Biochemist: This site on a HEAT repeat domain-containing protein from a Chloroflexota bacterium mixes aromatic rings with acidic and basic side chains. How does a minibinder cover the rings without stranding the charges?

The target reads: MKRAYRLRALESLYADLRSDDFDHREHALFQLALLLRRNRNAADIDKQPDYVVGNLPRDLLRLRLSAEEKRQAIEQLTRVIHAHPASRATAIWALGEAEAAFALEPLLGRIIELDNQLRNEAAFQTCVALARWLSPPAAQGLNLAGLRVILKKWASSKDARLANAAGDLLAQLPAL

The 77-residue starting binder reads: DEEEQARLIRSIAAELISNNPDLTPEQRHRARQIAKATANGEGELEDLRDHLIEIVREVIEENGSSDELEERLDALL

Here is the predicted structure of the unmutated complex.
Amino acid sequence: MKRAYRLRALESLYADLRSDDFDHREHALFQLALLLRRNRNAADIDKQPDYVVGNLPRDLLRLRLSAEEKRQAIEQLTRVIHAHPASRATAIWALGEAEAAFALEPLLGRIIELDNQLRNEAAFQTCVALARWLSPPAAQGLNLAGLRVILKKWASSKDARLANAAGDLLAQLPAL
Amino acid sequence: DEEEQARLIRSIAAELISNNPDLTPEQRHRARQIAKATANGEGELEDLRDHLIEIVREVIEENGSSDELEERLDALL
């Protein structure tokens, strides 16, 4: 695939992420999540029908992203988390499809910054991503004290799904 | 008939999107696209129905059943 073509395709995807049109933005978030998922696990097979995947050519979903391209994708997702509260949970879910090495610290930075602005669904998707990522290697150098404060707050949530997910993560922290 | 089935698919998809906190972002996106495809007359209604049934079953498996989810599933079958 020519470098110019892949750059235009990624730039088009990122332009849609910044769209004020909720449907365009959510569709772009789904496409980027699929791209990141396949870059994490090449054996992951996309079985979604065309009306779900949208207009992104399926050969683009098979792209092997460079480290710099991965960092750019993560930056774009963190911009969505900041700029678009209505898509925040979807953007965090999409981040969760990336490798911990690229996405874990940027996500935590956004979560600490946003704090009380996170709705329960966005907080829950954060817990889902953390549950996938956290391990002793991934936690090296991580601000576990800051994470513990956030998880204690969420473990007290009246939303049972969130409270349970946060509680499970809190129980895991001492082993890290 | 087909028009009634199409209205049922759209109604259940919309209800899942709006009123079910248990949907993942992926499931919510899939349900949204099923509703849009149904409204636009794109694809076969049986395939769209089967895909929506798949989503409801996923939610039940992941989060446990409820009277509301079983009612939605029964309506689609």
């Amino acid at each position: 695939m020519k470098r110019a073509y892949r750059l235009r395709a990624l730039e088009s995807l990122y332009a849609d992420l910044r769209s004020d049109d909720f449907d365009h933005r959510e569709h772009a978030l789904f496409q980027l999540a699929l791209l990141l998922r396949r870059n994490r696990n090449a054996a992951d097979i996309d079985k979604q029908p065309d009306y779900v995947v949208g207009n992104l050519p399926r050969d683009l979903l098979r792209l092997r992203l460079s480290a710099e391209e991965k960092r750019q994708a993560i930056e774009q997702l963190t911009r969505v988390i900041h700029a678009h509260p209505a898509s925040r949970a979807t953007a965090i879910w999409a981040l969760g499809e990336a490798e911990a090495a690229f996405a874990l610290e940027p996500l935590l930075g956004r979560i600490i910054e946003l704090d009380n602005q996170l709705r329960n669904e966005a907080a829950f998707q954060t817990c889902v991503a953390l549950a996938r990522w956290l391990s002793p290697p991934a936690a090296q150098g991580l601000n576990l004290a800051g994470l513990r404060v956030i998880l204690k707050k969420w473990a007290s949530s009246k939303d049972a799904r969130l409270a349970n997910a946060a509680g499970d993560l809190l129980a895991q922290l001492p082993a890290l | 008939d087909e028009e009634e089935q199409a209205r049922l698919i759209r109604s259940i998809a919309a209800e899942l999107i709006s009123n079910n906190p248990d949907l993942t972002p992926e499931q919510r996106h899939r349900a949204r696209q099923i509703a849009k495809a149904t409204a636009n007359g794109e694809g076969e209604l049986e395939d769209l129905r089967d895909h929506l049934i798949e989503i409801v079953r996923e939610v039940i498996e992941e989060n446990g059943s409820s009277d509301e989810l079983e009612e939605r599933l029964d309506a689609l079958l």

Structural biologist: It lays its second helix across the site, helped by the preceding loop and the third helix. Every structure and outcome here is predicted rather than measured.

Biochemist: Is complex formation favoured by His29Ile/Arg30Tyr/His51Tyr in the binder?

Structural biologist: It is predicted to be strongly disfavoured. In helix 2, Ile29 keeps target Phe30 but loses histidine's contact with His27 and hydrogen bond to the Val52 backbone. Tyr30 adds contacts with target Phe30 and Gln48. In helix 3, the new tyrosine loses touch with target Tyr51. The losses may outweigh the gains, but no single change can be blamed.

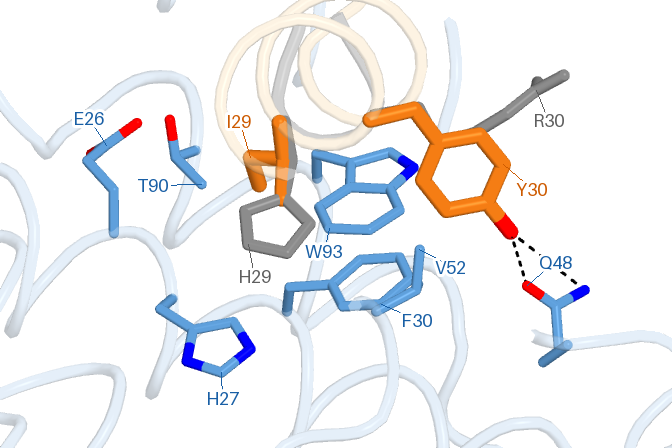
His29Ile and Arg30Tyr near target His27, Phe30, Gln48 and Val52, with old side chains gray, new ones orange and target residues blue. Each close-up shows one of several predicted models, with close polar atoms joined by dashes; only those that persist from model to model count as bonds in the text.

Biochemist: Does His29Val alone improve complementarity?

Structural biologist: No, predicted binding worsens. Valine rests against target Glu26 and Phe30, giving up His27 and the backbone hydrogen bond. Binder Lys36 also loses its salt bridge to target Asp23. In this parent, the new packing apparently fails to compensate.

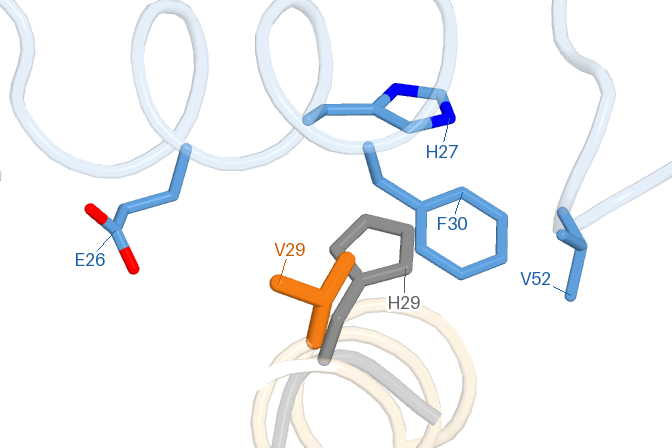
His29Val beside target Glu26, His27, Phe30 and Val52.

Biochemist: Would Glu26Arg/Arg32Trp/Ala37Leu be worth keeping?

Structural biologist: No, expected binding declines sharply, with no reliable placement of the binder. In the parent, binder Glu26 lies against target Phe30 and Trp93 and pairs with Arg37, binder Arg32 pairs with target Glu26, and Ala37 touches target Tyr51. Removing these charge pairs while adding bulk could explain it.

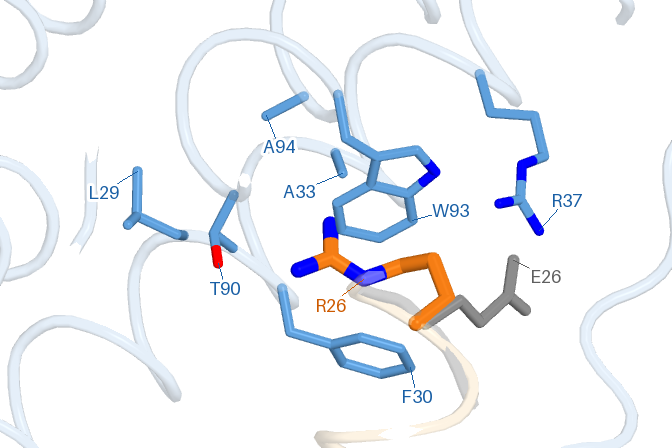
Glu26Arg, laid onto the parent's pose, near target Phe30, Arg37 and Trp93.

Biochemist: Tell me if Asp47Ala compromises binding.

Structural biologist: It doesn't; predicted binding strengthens, and this becomes the parent. Neither residue at this helix 3 position holds a steady target contact, so the contacts don't explain it. Alanine might stabilize the helix.

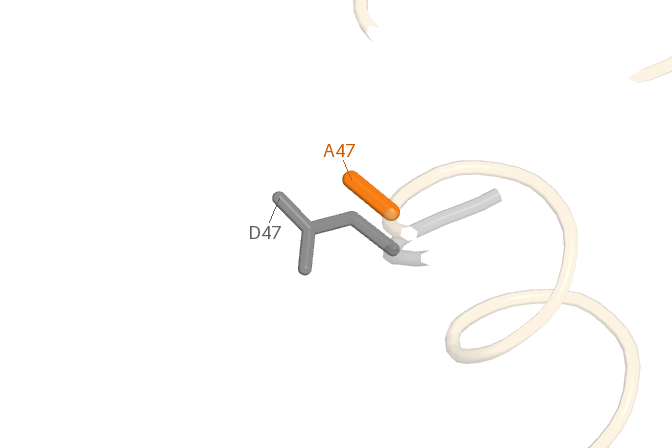
Asp47Ala, with no target residue close enough to draw.

Biochemist: Is Pro21Arg/Pro25Tyr/Glu26Trp likely to make the binder stickier?

Structural biologist: No, likely far less sticky. Loop residue 21 loses its backbone hydrogen bond to target Arg161. Tyr25 keeps proline's contacts with target Thr90, Trp93 and Gln125, adding Phe30 and Ala89. Trp26, however, abandons target Phe30, Trp93 and Arg37 for Leu34, Gln48 and Val52. Extra aromatic surface seems a poor substitute for the original fit.

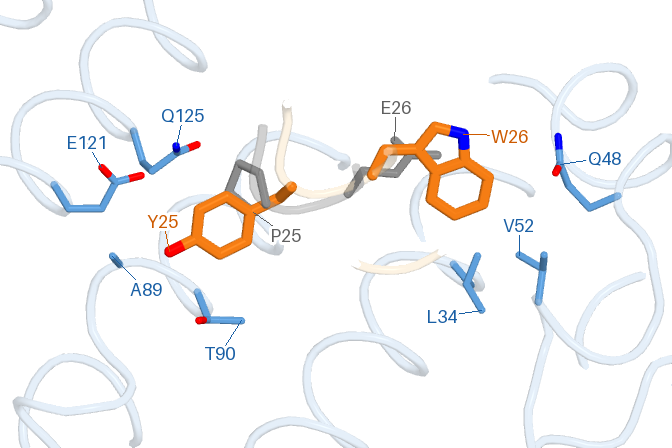
Pro25Tyr and Glu26Trp near target Leu34, Gln48, Val52, Thr90 and Gln125.

Biochemist: Is complex formation favoured by Ile9Thr/Arg30Lys/Glu71Ala?

Structural biologist: Favoured, the prediction says, and all three carry forward. Lys30 keeps arginine's charge and its contact with target Val52. Positions 9 and 71, in helices 1 and 4, have no lasting target contact before or after. The source of the gain is unclear.

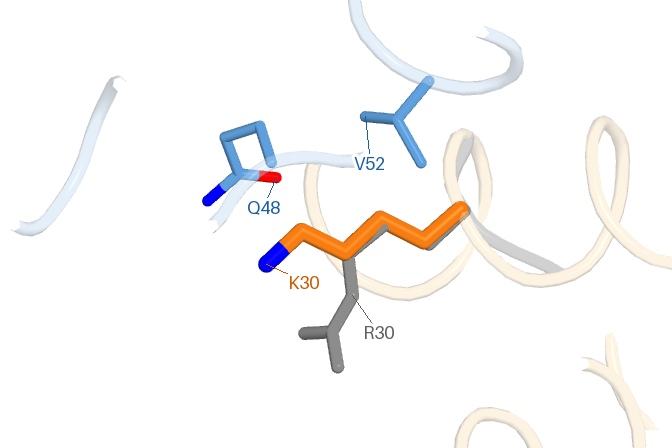
Arg30Lys beside target Gln48 and Val52.

Biochemist: Does His29Val improve complementarity in this new parent?

Structural biologist: No, modelled binding is much worse. Valine again trades target His27 and the Val52 hydrogen bond for Glu26, and binder Lys36 releases target Asp23. Binder Arg32 picks up Asp23 and Lys30 reaches target Phe30, seemingly too little in return.

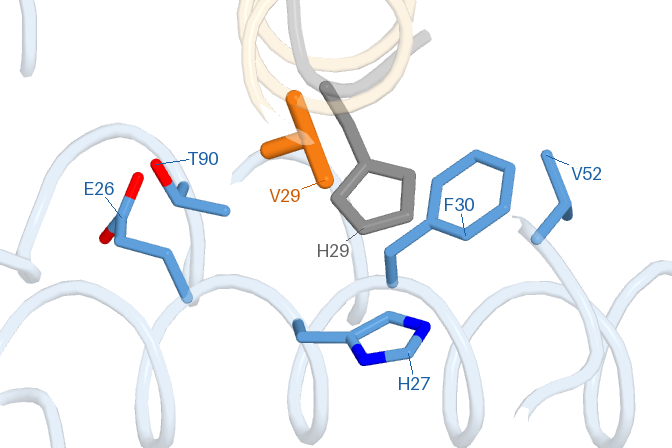
His29Val near target Glu26, His27, Phe30 and Val52.

Biochemist: Would Glu70Leu be worth adopting?

Structural biologist: No, predicted binding declines. This helix 4 position makes no steady target contact either way, and binder Gln33 even gains hydrogen bonds to target Asp23 and His27. The contacts leave the decline unexplained.

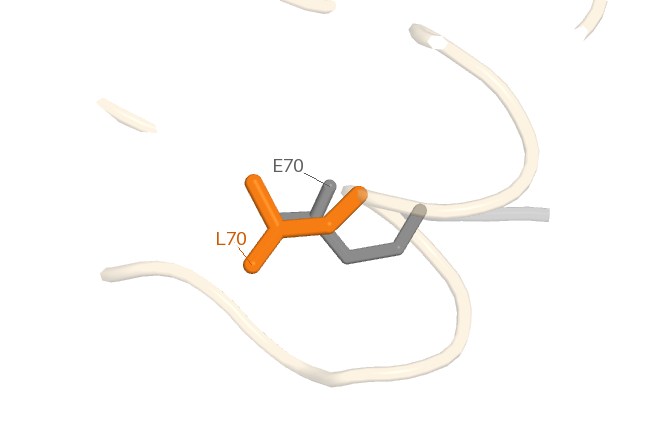
Glu70Leu, with no target residue within drawing range.

Biochemist: Does Ser18Leu/His29Val compromise binding?

Structural biologist: Yes, severely, by prediction. Position 18, in helix 1, stays off the target. Val29 makes the same trade as before, and binder Pro21 also loses its backbone hydrogen bond to target Arg161. Valine alone already does poorly in this parent, so leucine need not be responsible.

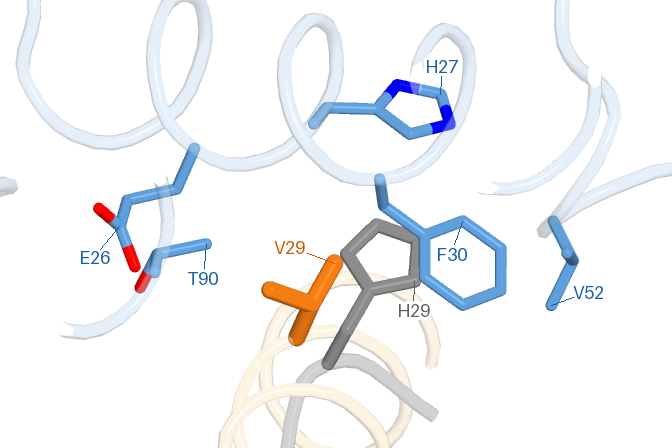
His29Val with target Glu26, His27, Phe30 and Val52 around it.

Biochemist: Is Leu48Phe likely to make it stickier?

Structural biologist: No, it is expected to be far less sticky. Both side chains reach from helix 3 to target Tyr51, so no lost contact accounts for it. Perhaps the rigid ring fits less comfortably than leucine.

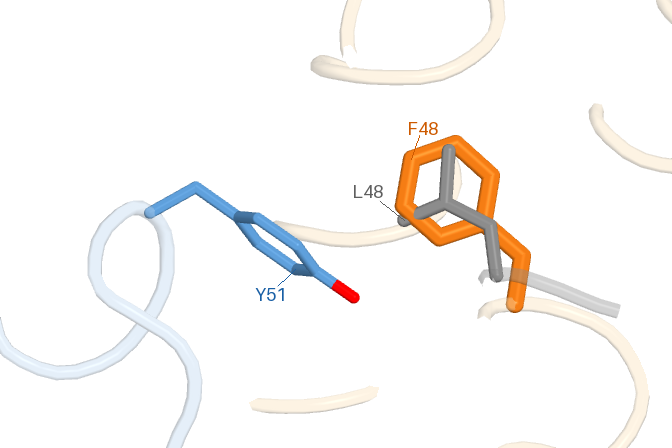
Leu48Phe against target Tyr51.

Biochemist: Is complex formation favoured by Pro25Glu/Leu48Val?

Structural biologist: Heavily disfavoured in the prediction, which finds no convincing binding mode. Glutamate would put a charge where proline nestles against target Thr90, Trp93 and Gln125, near acidic Glu121. Valine shortens the reach toward target Tyr51. Either could matter.

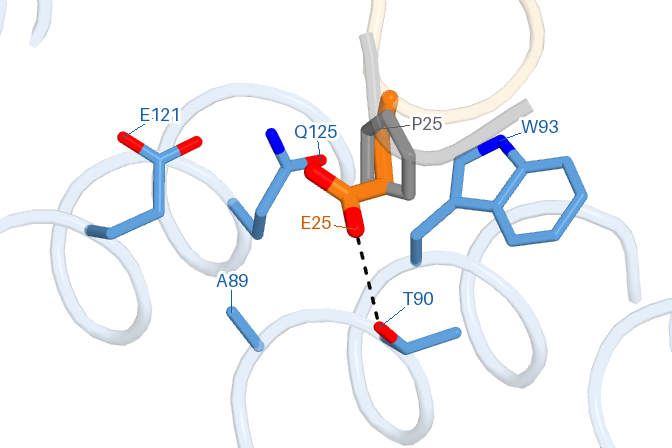
Pro25Glu near target Thr90, Trp93, Glu121 and Gln125.

Biochemist: Does Arg10Ile/His29Val improve complementarity?

Structural biologist: Yes, predicted binding improves, and this is the new parent. Val29 now touches target His27 as well as Glu26 and Phe30. Binder Arg28 adds a salt bridge to target Glu26, which binder Arg32 releases, and a hydrogen bond to Thr90. Lys30 reaches target Phe30, though Lys36 still loses Asp23.

Valine alone fares badly in the same background, so Arg10Ile makes the difference. Position 10, in helix 1, has no steady target contact, so it may subtly alter how the binder sits. Its effect without valine is unknown.

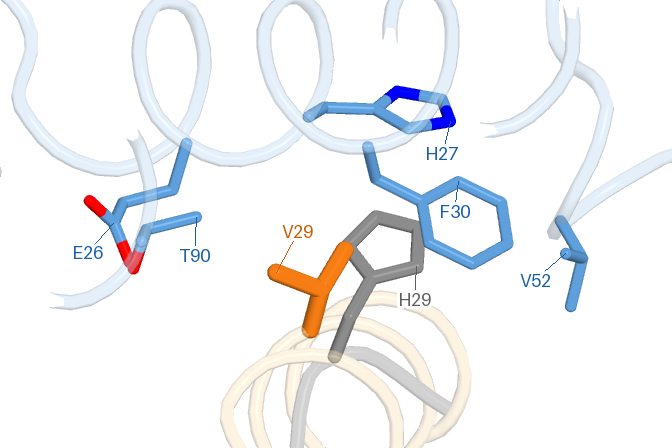
His29Val among target Glu26, His27, Phe30 and Thr90.

Biochemist: Would Glu26Leu be worth keeping?

Structural biologist: No, computed binding falls steeply, and the binder's position becomes uncertain. Leucine could in principle cover target Phe30 and Trp93, but cannot pair with Arg37. This lone change suggests that the carboxylate matters.

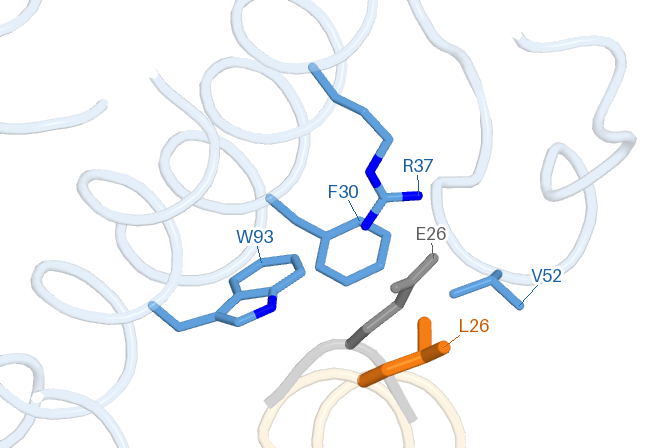
Glu26Leu near target Phe30, Arg37 and Trp93.

Biochemist: Tell me if Glu26Lys/Leu48Ala compromises binding.

Structural biologist: Yes, predicted binding suffers greatly, with no trustworthy pose. Lysine would face target Arg37 with a like charge, and alanine removes most of the side chain that meets target Tyr51. Their shares can't be separated.

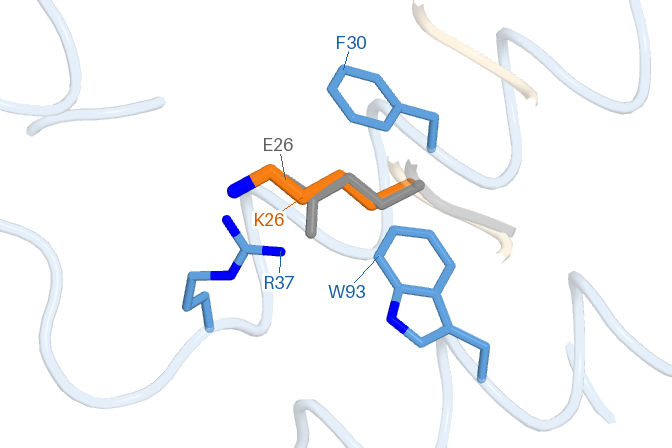
Glu26Lys, overlaid on the parent's pose, near target Phe30, Arg37 and Trp93.

Biochemist: Is Arg28Lys/Lys30Arg likely to make the binder stickier?

Structural biologist: No, likely less sticky. Lys28 keeps the salt bridge to target Glu121 but loses Glu26 and Thr90, plausibly because an amine cannot span partners as arginine's guanidinium does. Arg30 keeps target Val52 but loses Phe30, and binder Gln33 loses its hydrogen bond to target His27. The parent stays.

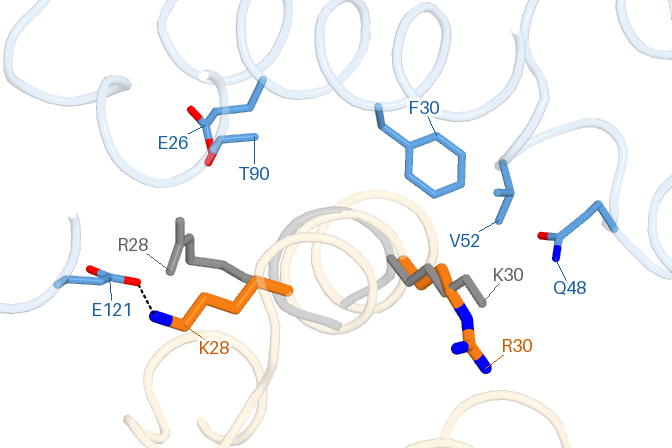
Arg28Lys and Lys30Arg near target Glu26, Phe30, Val52, Thr90 and Glu121.

Biochemist: Which design comes out best?

Structural biologist: The one carrying Ile9Thr/Arg10Ile/His29Val/Arg30Lys/Asp47Ala/Glu71Ala, predicted to bind far better than the start, with a confidently modelled interface.

Its sequence is: DEEEQARLTISIAAELISNNPDLTPEQRVKARQIAKATANGEGELEALRDHLIEIVREVIEENGSSDELEARLDALL

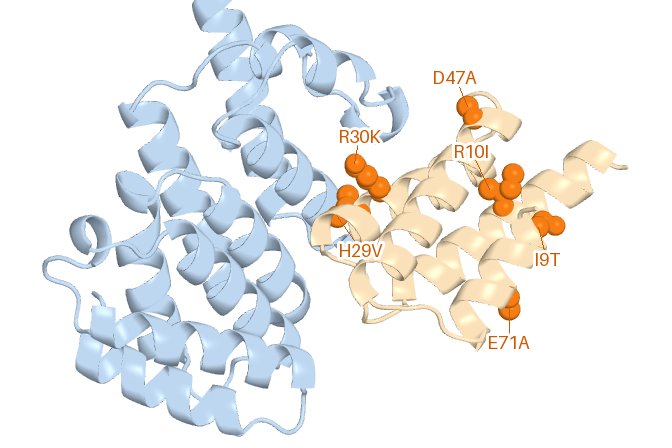
The final complex, with the target pale blue, the binder pale orange and side chains differing from the start as orange spheres.

Biochemist: So what does this target want from a binder?

Structural biologist: The predictions favor compact Pro25 against target Trp93, and acidic Glu26 lying over target Phe30 and Trp93 while pairing with Arg37. They favor Arg28 linking target Glu26, Thr90 and Glu121, with Lys30 along target Phe30 and Val52 and Arg32 pairing with target Asp23. Position 29 covers target His27 and Phe30, with valine preferred to histidine only alongside Ile10. Binder Gln33, Ile34, Ala37, Leu48 and His51 surround target Tyr51, with His51 supplying a hydrogen bond.

They argue against hydrophobic or basic replacements at binder position 26 and against resizing Leu48. Every variant adding an aromatic ring at the interface also fares poorly, though most carry other changes too.